The starting design is a nanobody directed at a DUF982 domain-containing protein from Brucella.

Target sequence, possibly one domain of the protein: MSWGHPLKIHFESGPRIIRSSAGAAQCLLTVWPEDALDEDYRLALHACLNDIEGQPNDARSSFVAAAKSAGLLTTTLGQS

Starting nanobody: QVQLVESGGGSVQAGGSLRLSCAASGVTVSDIVMGWFRQAPGKQREFVAAIFGSRGTTYYADSVKGRFTITRDNAKNTMYLQMDSLKPEDTAVYYCNAKDLSGSDRVDNYWGQGTQVTVSS

Predicted structure:
């Protein structure tokens, strides 16, 4: 369940380093904006929970999509 | 129709214990994420604990870890929060939450009515 390439996600409460589907699920369940419970969020949570339970998934890429949709990823060189 | 009904709130002295219950109807607990949130006066609602999946995987906020225990009885469609070693800062309205992932586009996010927990020093 450990991801080889951790993610840095920028919540209002501060940045968090996400290293696994368990850490991602915790963010989705604890600090995720309630106005961002969209389809990307659903797929990410589903994929992370499947990974935790040892089932086939694309948890990391799904979480990245959900974080992007919620505006929690910082673009490299662009408008914020 | 989805309903979440909390019970078990009340007043207790610091160091005491309470057990909250959340009876769910209109949802299948094996397909949802169940959790507890709380809101103290003048503060934002905050996460307390969650339970999900066939194995009953749990998550806890750092402020309650080691003191609170979330459990689930799938046969009774009920979730519980055992709160031990209570502190005055645990005083809040506690809300049951269900996130239904079975939909096709958005997560259906349900809340109970809330139950007051008051911890006196």
């Amino acid at each position: 369940m450990s991801w080889g390439h951790p993610l840095k996600i920028h919540f209002e409460s501060g940045p968090r380093i996400i290293r696994s589907s368990a850490g991602a699920a915790q963010c989705l369940l604890t600090v995720w904006p309630e106005d961002a419970l969209d389809e990307d969020y659903r797929l990410a949570l589903h994929a992370c929970l499947n990974d935790i339970e040892g089932q086939p998934n694309d948890a990391r890429s799904s979480f990245v999509a959900a974080a992007k949709s919620a505006g929690l990823l910082t673009t490299t060189l662009g408008q914020s | 129709q989805v309903q979440l009904v909390e019970s078990g709130g009340g007043s207790v002295q610091a160091g005491g214990s309470l057990r909250l219950s959340c009876a769910a109807s209109g949802v299948t607990v094996s397909d949802i994420v169940m959790g507890w949130f709380r809101q103290a006066p003048g503060k934002q609602r905050e996460f307390v604990a969650a339970i999900f999946g066939s194995r009953g995987t749990t998550y806890y906020a750092d402020s309650v870890k080691g003191r609170f225990t979330i459990t689930r009885d799938n046969a009774k469609n009920t979730m519980y929060l055992q709160m031990d070693s209570l502190k005055p800062e645990d005083t809040a309205v506690y809300y049951c939450n269900a996130k239904d992932l079975s939909g096709s586009d958005r997560v259906d996010n349900y809340w109970g009515q809330g139950t007051q927990v008051t911890v006196s020093s």

Numbering runs sequentially along each chain, with no antibody scheme. All structures and binding outcomes here come from computed predictions, not measurements.

The nanobody lies across a largely helical surface. In CDR2, Phe52 rests on target Leu49 and Ile52, Arg55 on target Glu53, and Tyr59 on target Ala22, Ala25 and Leu29. CDR3 follows the target from Leu37 to His46, with Leu101 and Val107 packing against it and several backbone hydrogen bonds along the way. In the framework, Phe47 meets target Thr30, and Arg45 forms a salt bridge with target Glu34.

Each mutant is made from, and compared with, the parent sequence, meaning the best design so far.

## Mutant 1: Asp105Gly

Binder Asp105, in CDR3, makes a backbone-to-backbone hydrogen bond with target Glu39. Replacing it with glycine is predicted to be favorable, and the mutant becomes the parent sequence.

Gly105 keeps that bond and adds further backbone hydrogen bonding to Glu39, while binder Arg106 stops packing on target Leu37. The likely benefit is the removal of a negative charge beside the target's acidic Asp38 and Glu39.

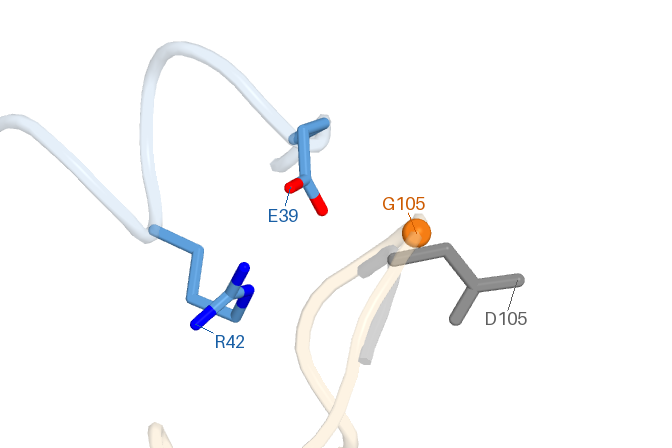
Asp105Gly with target Glu39 and Arg42, showing the old side chain in gray, the new in orange and target residues in blue. In every panel, a dashed line is a polar contact in that particular model; the discussion ignores those that don't recur across predictions.

## Mutant 2: Arg55Pro/Gly103Trp/Gly105Asn

Binder Arg55 hydrogen-bonds to the backbone of target Ile52 and packs on Glu53. The binder's Gly103 and Gly105 use their backbones to bond with target Arg42 and Glu39, respectively. This variant is expected to bind more weakly than the parent sequence.

Pro55 has no steady contact, Asn105 only grazes Glu39, and Trp103 keeps the backbone bond without adding packing. Lost hydrogen bonds in both loops could explain the decline, but no single replacement can be blamed.

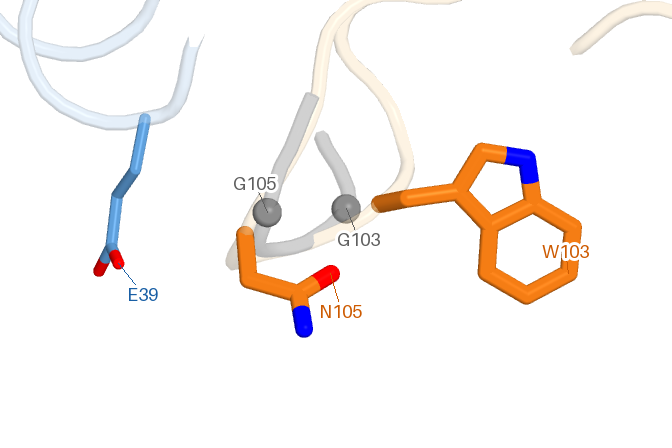
Gly105Asn and Gly103Trp, with target Glu39.

## Mutant 3: Phe52Leu

Binder Phe52 covers target Leu49 and Ile52. The prediction is that leucine leaves binding essentially unchanged.

Leu52 keeps target Leu49 and trades Ile52 for Leu29. One hydrophobic contact apparently compensates for another, so an aromatic ring does not seem essential.

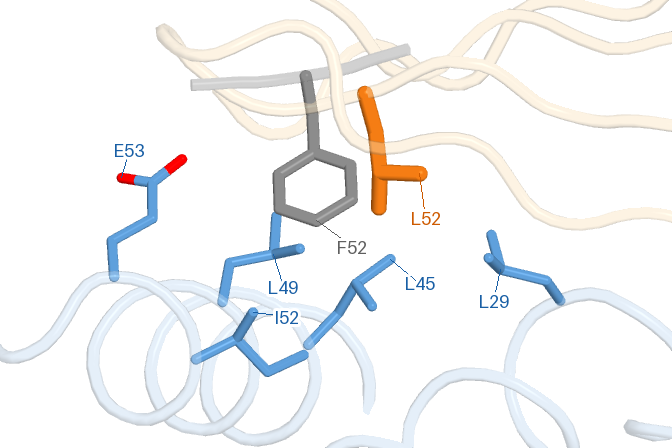
Phe52Leu among target Leu29, Leu45, Leu49, Ile52 and Glu53.

## Mutant 4: Ser104Thr

Binder Ser104 only brushes target Glu39 and Arg42. Threonine has no appreciable predicted effect.

Thr104 is just as peripheral, so its extra methyl probably has little to rest on. Binder Phe52 gains packing on target Glu53 and binder Arg106 on target Leu37, while Gly105 loses its backbone-to-backbone bond with target Glu39.

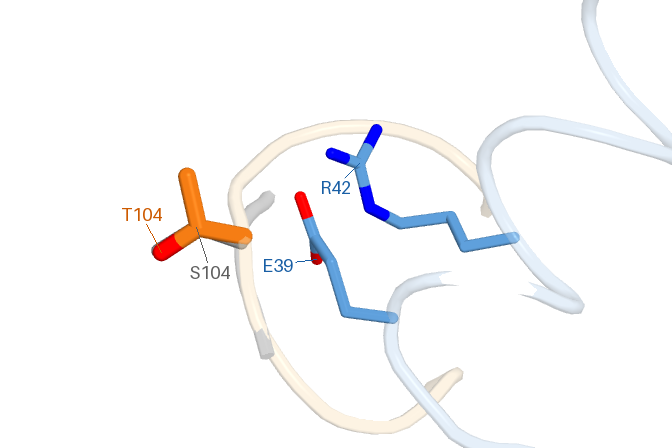
Ser104Thr beside target Glu39 and Arg42.

## Mutant 5: Thr57Asn

Binder Thr57, in CDR2, hydrogen-bonds to target Glu53. The asparagine variant is expected to bind on par with the parent sequence.

Asn57 keeps the bond. An amide, like a hydroxyl, can donate to a carboxylate, which probably makes the two interchangeable here.

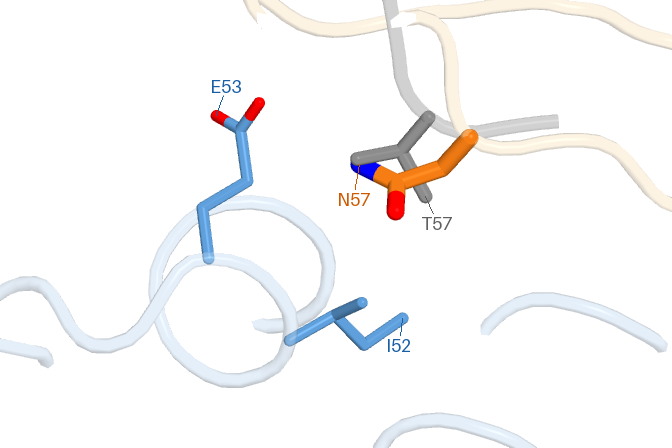
Thr57Asn beside target Ile52 and Glu53.

## Mutant 6: Val107Ala

Binder Val107 packs on target Tyr41 and Arg42 and shares a backbone hydrogen bond with Leu37. Trimming it to alanine leaves predicted binding about the same.

Ala107 still reaches Tyr41 and Arg42. The backbone-to-backbone bonds to target Leu37 and Glu39 disappear, while binder Arg106 gains packing on target Asp38. A methyl group seems enough for this close approach.

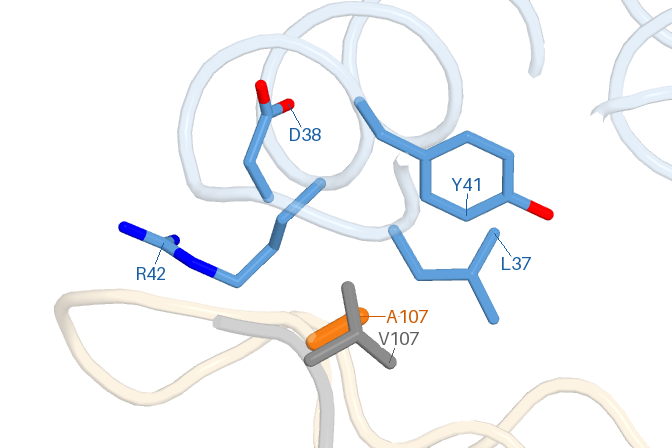
Val107Ala with target Leu37, Asp38, Tyr41 and Arg42.

## Mutant 7: Arg55Met/Leu101Ile/Val107Ile

Binder Arg55 contacts target Ile52 and Glu53. Binder Leu101 packs on target Arg42, Leu45 and His46, with a backbone bond to Arg42, and binder Val107 contacts target Leu37, Tyr41 and Arg42. Together, the replacements are predicted to be neutral.

Met55 loses the hydrogen bond and only skims Glu53. Both isoleucines preserve the earlier contacts, Ile107 adds packing on Leu37, and binder Arg106 settles against target Asp38. Small gains and losses may cancel.

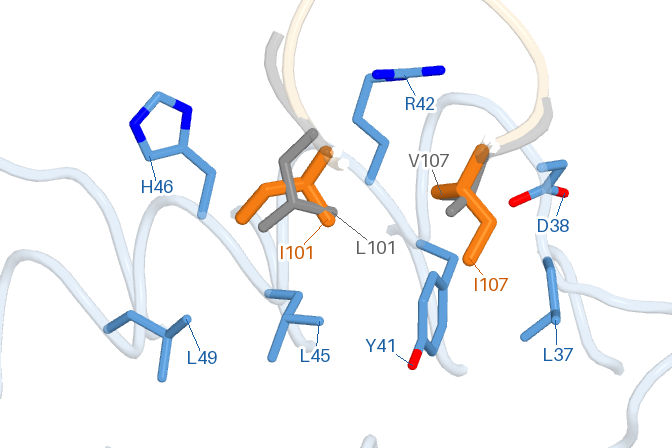
Val107Ile and Leu101Ile with target Leu37, Asp38, Tyr41, Arg42, Leu45, His46 and Leu49.

## Mutant 8: Leu101Val

Binder Leu101 sits against target Arg42, Leu45 and His46. The valine variant should, by prediction, bind about as well as the parent sequence.

Val101 retains this packing and the backbone bond to Arg42, although binder Gly105 loses its backbone-to-backbone bond with target Glu39. The site seems to accept branched aliphatic side chains of differing shapes.

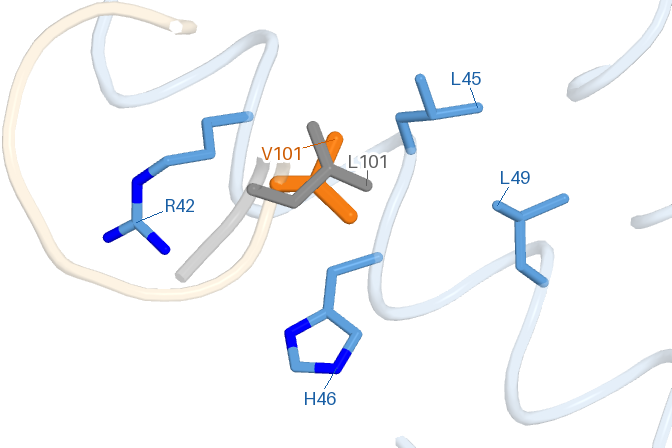
Leu101Val against target Arg42, Leu45, His46 and Leu49.

## Mutant 9: Ser104Pro/Asn109Ile

Binder Ser104 lightly touches target Glu39 and Arg42, and binder Asn109 packs on target Leu37. The pair of replacements is predicted to strengthen binding, and both enter the parent sequence.

Ile109 offers Leu37 a hydrophobic partner, while Pro104 only grazes Arg42. Binder Arg106 gains a bond to the target Leu37 backbone and packing on Asp38. The backbone-to-backbone bonds of binder Gly105 and Val107 are lost, as is binder Arg55's packing on target Glu53. Better nonpolar packing, a stiffer loop or both could be responsible.

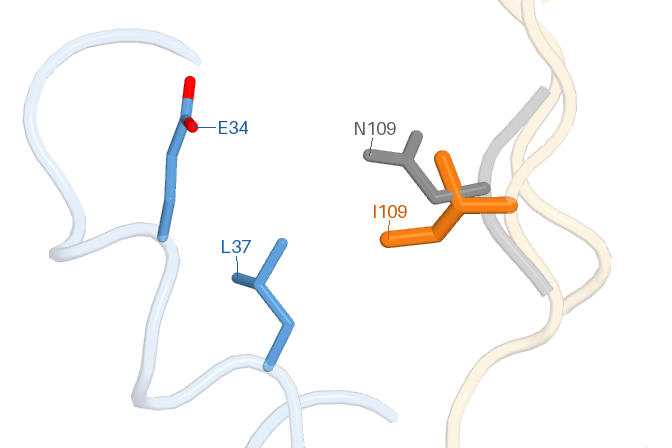
Asn109Ile with target Glu34 and Leu37.

## Mutant 10: Arg55Phe

Binder Arg55 now makes only glancing contact with target Glu53. Phenylalanine here is predicted to be unfavorable.

Phe55 sits no more snugly, and binder Arg106 loses its bond to the target Leu37 backbone. In this setting, the replacement may surrender an attraction to the glutamate without gaining packing in return.

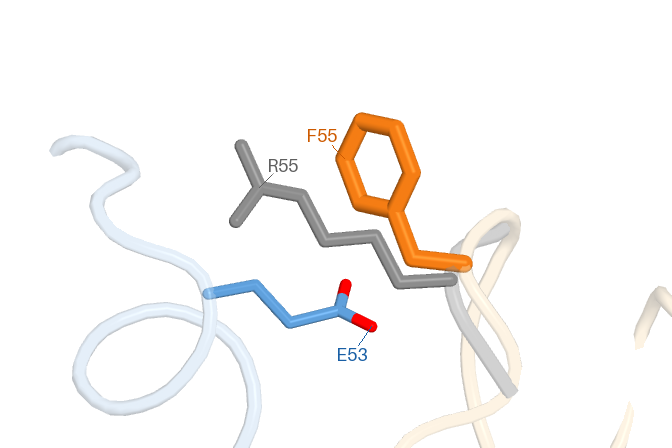
Arg55Phe beside target Glu53.

## Mutant 11: Phe52Met

Binder Phe52 packs on target Leu49 in the current parent sequence. The methionine variant is expected to show weaker binding.

Met52 keeps that contact, and binder Arg55 regains packing on target Glu53, so the contacts do not explain the decline.

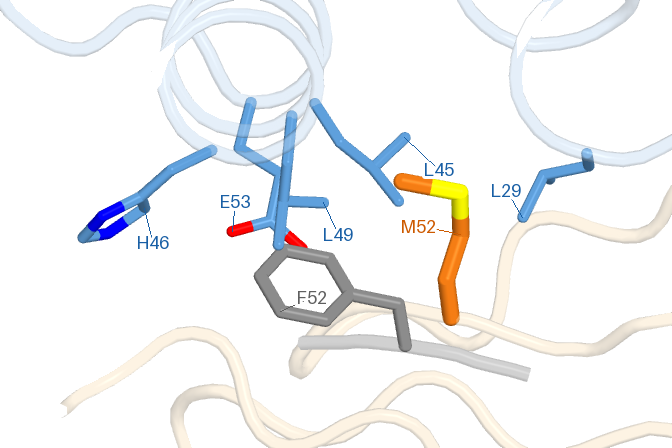
Phe52Met with target Leu29, Leu45, His46, Leu49 and Glu53.

## Mutant 12: Asp31Thr/Phe52Met/Arg55Phe

Binder Asp31, in CDR1, has no steady target contact. Binder Phe52 rests on target Leu49, and binder Arg55 grazes target Glu53. The combination is predicted to strengthen binding, and all three replacements are carried forward.

Thr31 lightly touches target His46, Met52 stays on Leu49, and Phe55 now packs on Glu53 and bonds to it through its backbone. Each CDR2 replacement fared worse alone, so context matters. Flexible methionine may let the neighboring ring settle, or removing Asp31's charge may outweigh both penalties. Asp31Thr is not tested alone, so the cause remains open.

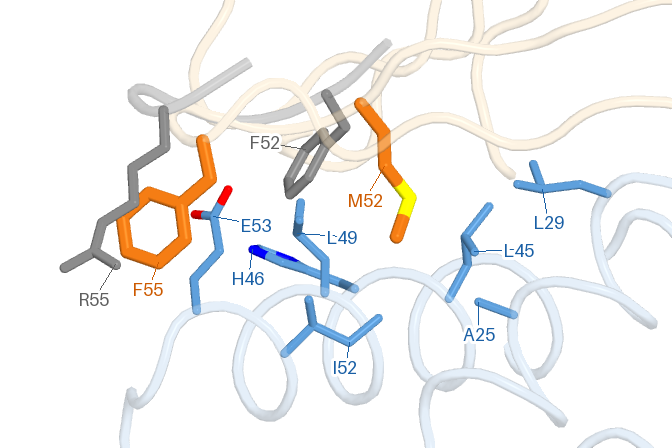
Phe52Met and Arg55Phe with target Ala25, Leu29, Leu45, His46, Leu49, Ile52 and Glu53.

## Mutant 13: Ser30Asp

Binder Ser30, in CDR1, just reaches target Leu49. Aspartate is predicted to be strongly unfavorable.

Asp30 makes no steady contact, but losing so faint a touch hardly accounts for the drop. A carboxylate may be poorly suited to the neighborhood of the target's hydrophobic Leu49 and acidic Glu53.

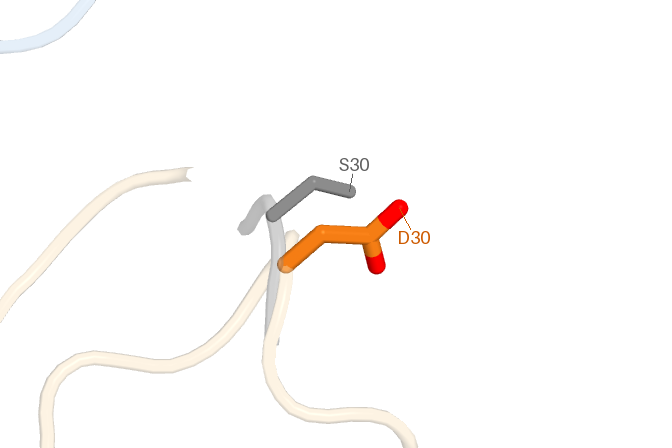
Ser30Asp, with no target residue close enough to draw.

## Mutant 14: Asp108Lys

Binder Asp108, in CDR3, has no steady contact with the target. The lysine variant is expected to bind more strongly and becomes the parent sequence.

Lys108 makes no steady contact either, though binder Tyr59 gains a hydrogen bond to the backbone of target Ala22. The effect is presumably indirect, perhaps through longer-range attraction to the target's acidic residues or a shift in the loop.

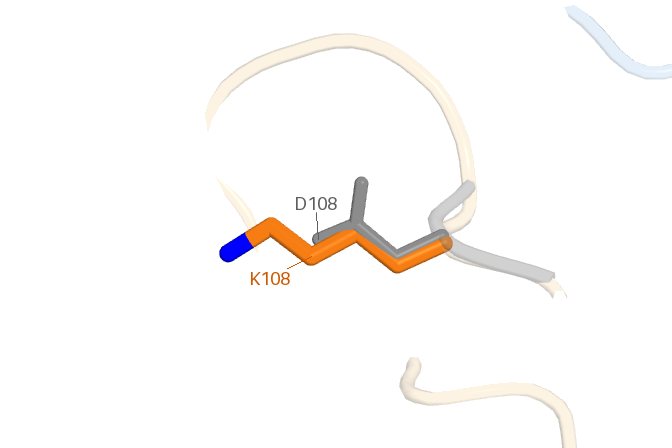
Asp108Lys, with no target residue near enough to show.

## Mutant 15: Asp100Glu

Binder Asp100 lies at the edge of the interface, brushing target Arg42. Lengthening it to glutamate leaves predicted binding much as it was.

Glu100 keeps the same charge and faint contact, which probably explains the tie. Binder Leu101 trades packing on target Arg42 for Leu49, and binder Tyr59 loses its bond to target Ala22.

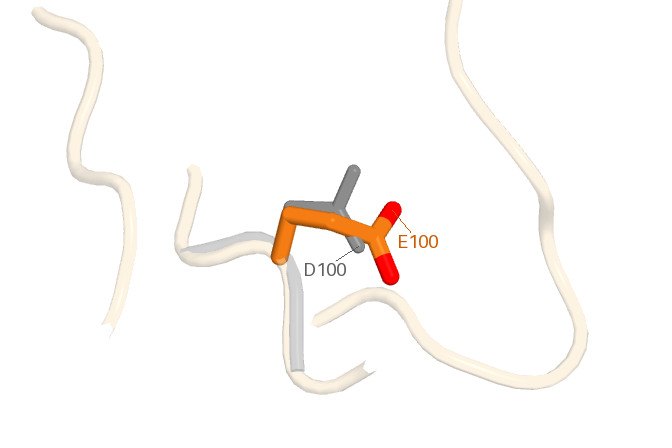
Asp100Glu, with no target residue within drawing range.

## Mutant 16: Met52Trp/Lys99Leu

Binder Met52 packs on target Leu49, and binder Lys99, in CDR3, on target Tyr41. The predicted effect of replacing both is strongly unfavorable.

Trp52 extends to target Ile52, but Leu99 only skims target Leu29, Tyr41 and Leu45. Binder Val33 loses target Leu29, and binder Ser54 and Phe55 lose their backbone bonds to target Glu53. A new bond from binder Tyr59 to target Gln26 does not make up for it. The bulky indole may displace its neighbors, while leucine may lack lysine's reach.

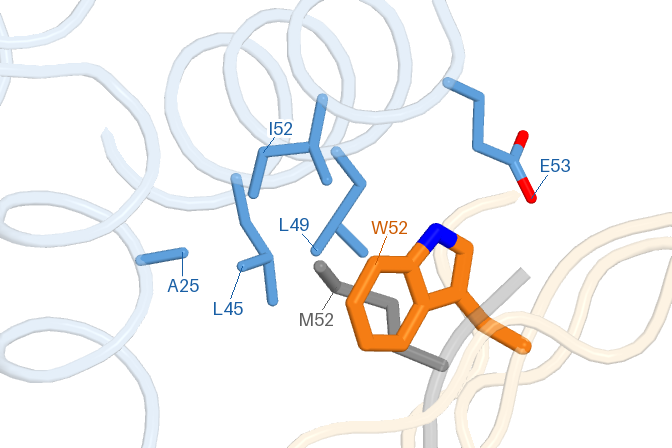
Met52Trp with target Ala25, Leu45, Leu49, Ile52 and Glu53.

## Mutant 17: Met52Trp

Binder Met52, resting on target Leu49, is replaced with Lys99 left in place. This variant is expected to bind more weakly than the parent sequence.

Trp52 spreads over target Leu49, Ile52 and Glu53, and binder Thr57 gains a bond to Glu53. However, binder Val33 again loses target Leu29, and binder Phe55 loses its hold on Glu53, which suggests crowding. The decline is smaller than in the double mutant, implying that Lys99Leu adds a cost there.

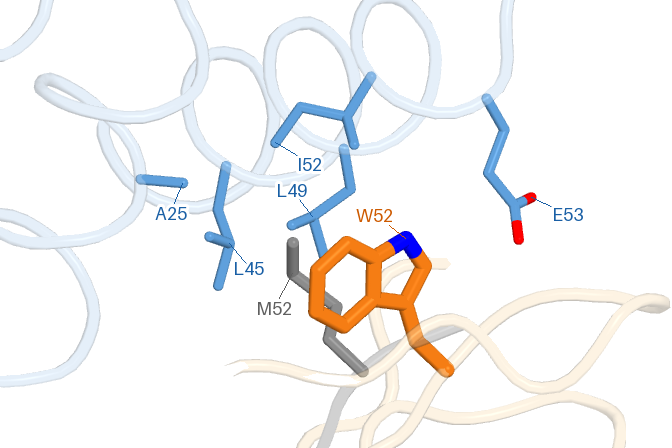
Met52Trp as a single replacement, with target Ala25, Leu45, Leu49, Ile52 and Glu53.

## The best design and what the target favors

The best design is mutant 14, which carries Asp31Thr/Phe52Met/Arg55Phe/Ser104Pro/Asp105Gly/Asp108Lys/Asn109Ile. It is predicted to bind far better than the starting nanobody, with a confidently modelled interface.

Final sequence: QVQLVESGGGSVQAGGSLRLSCAASGVTVSTIVMGWFRQAPGKQREFVAAIMGSFGTTYYADSVKGRFTITRDNAKNTMYLQMDSLKPEDTAVYYCNAKDLSGPGRVKIYWGQGTQVTVSS

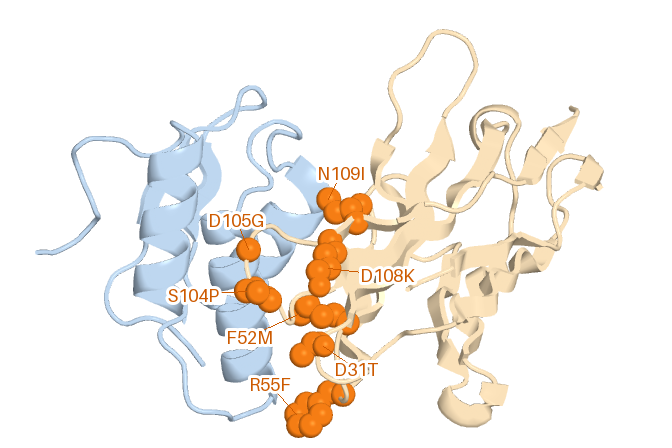
The final complex, with the target in pale blue, the binder in pale orange and side chains that differ from the start as orange spheres.

The predictions favor hydrophobic cover across the target's helices. Binder Val33, Phe47 and Tyr59 converge on target Leu29, although these binder positions are never varied. Position 52 covers target Leu49 and suits a medium-sized nonpolar side chain, chosen together with its neighbors. Met52 and Phe55 are favored as a set with Thr31, with the backbones of Ser54 and Phe55 bonding to target Glu53.

In CDR3, the predictions favor a branched aliphatic residue at 101 against target Arg42, Leu45 and His46, a small or medium aliphatic residue at 107 against target Tyr41 and Arg42, and Lys99 retained on Tyr41. They also favor glycine at 105 and the pairing of Pro104 with Ile109, the latter resting on target Leu37.

They argue against tryptophan at 52, even though it touches more of the target, and against adding Met52 or Phe55 alone. They also disfavor aspartate at binder positions 30, 105 and 108, a hint that negative charge matters even where a side chain makes little direct contact.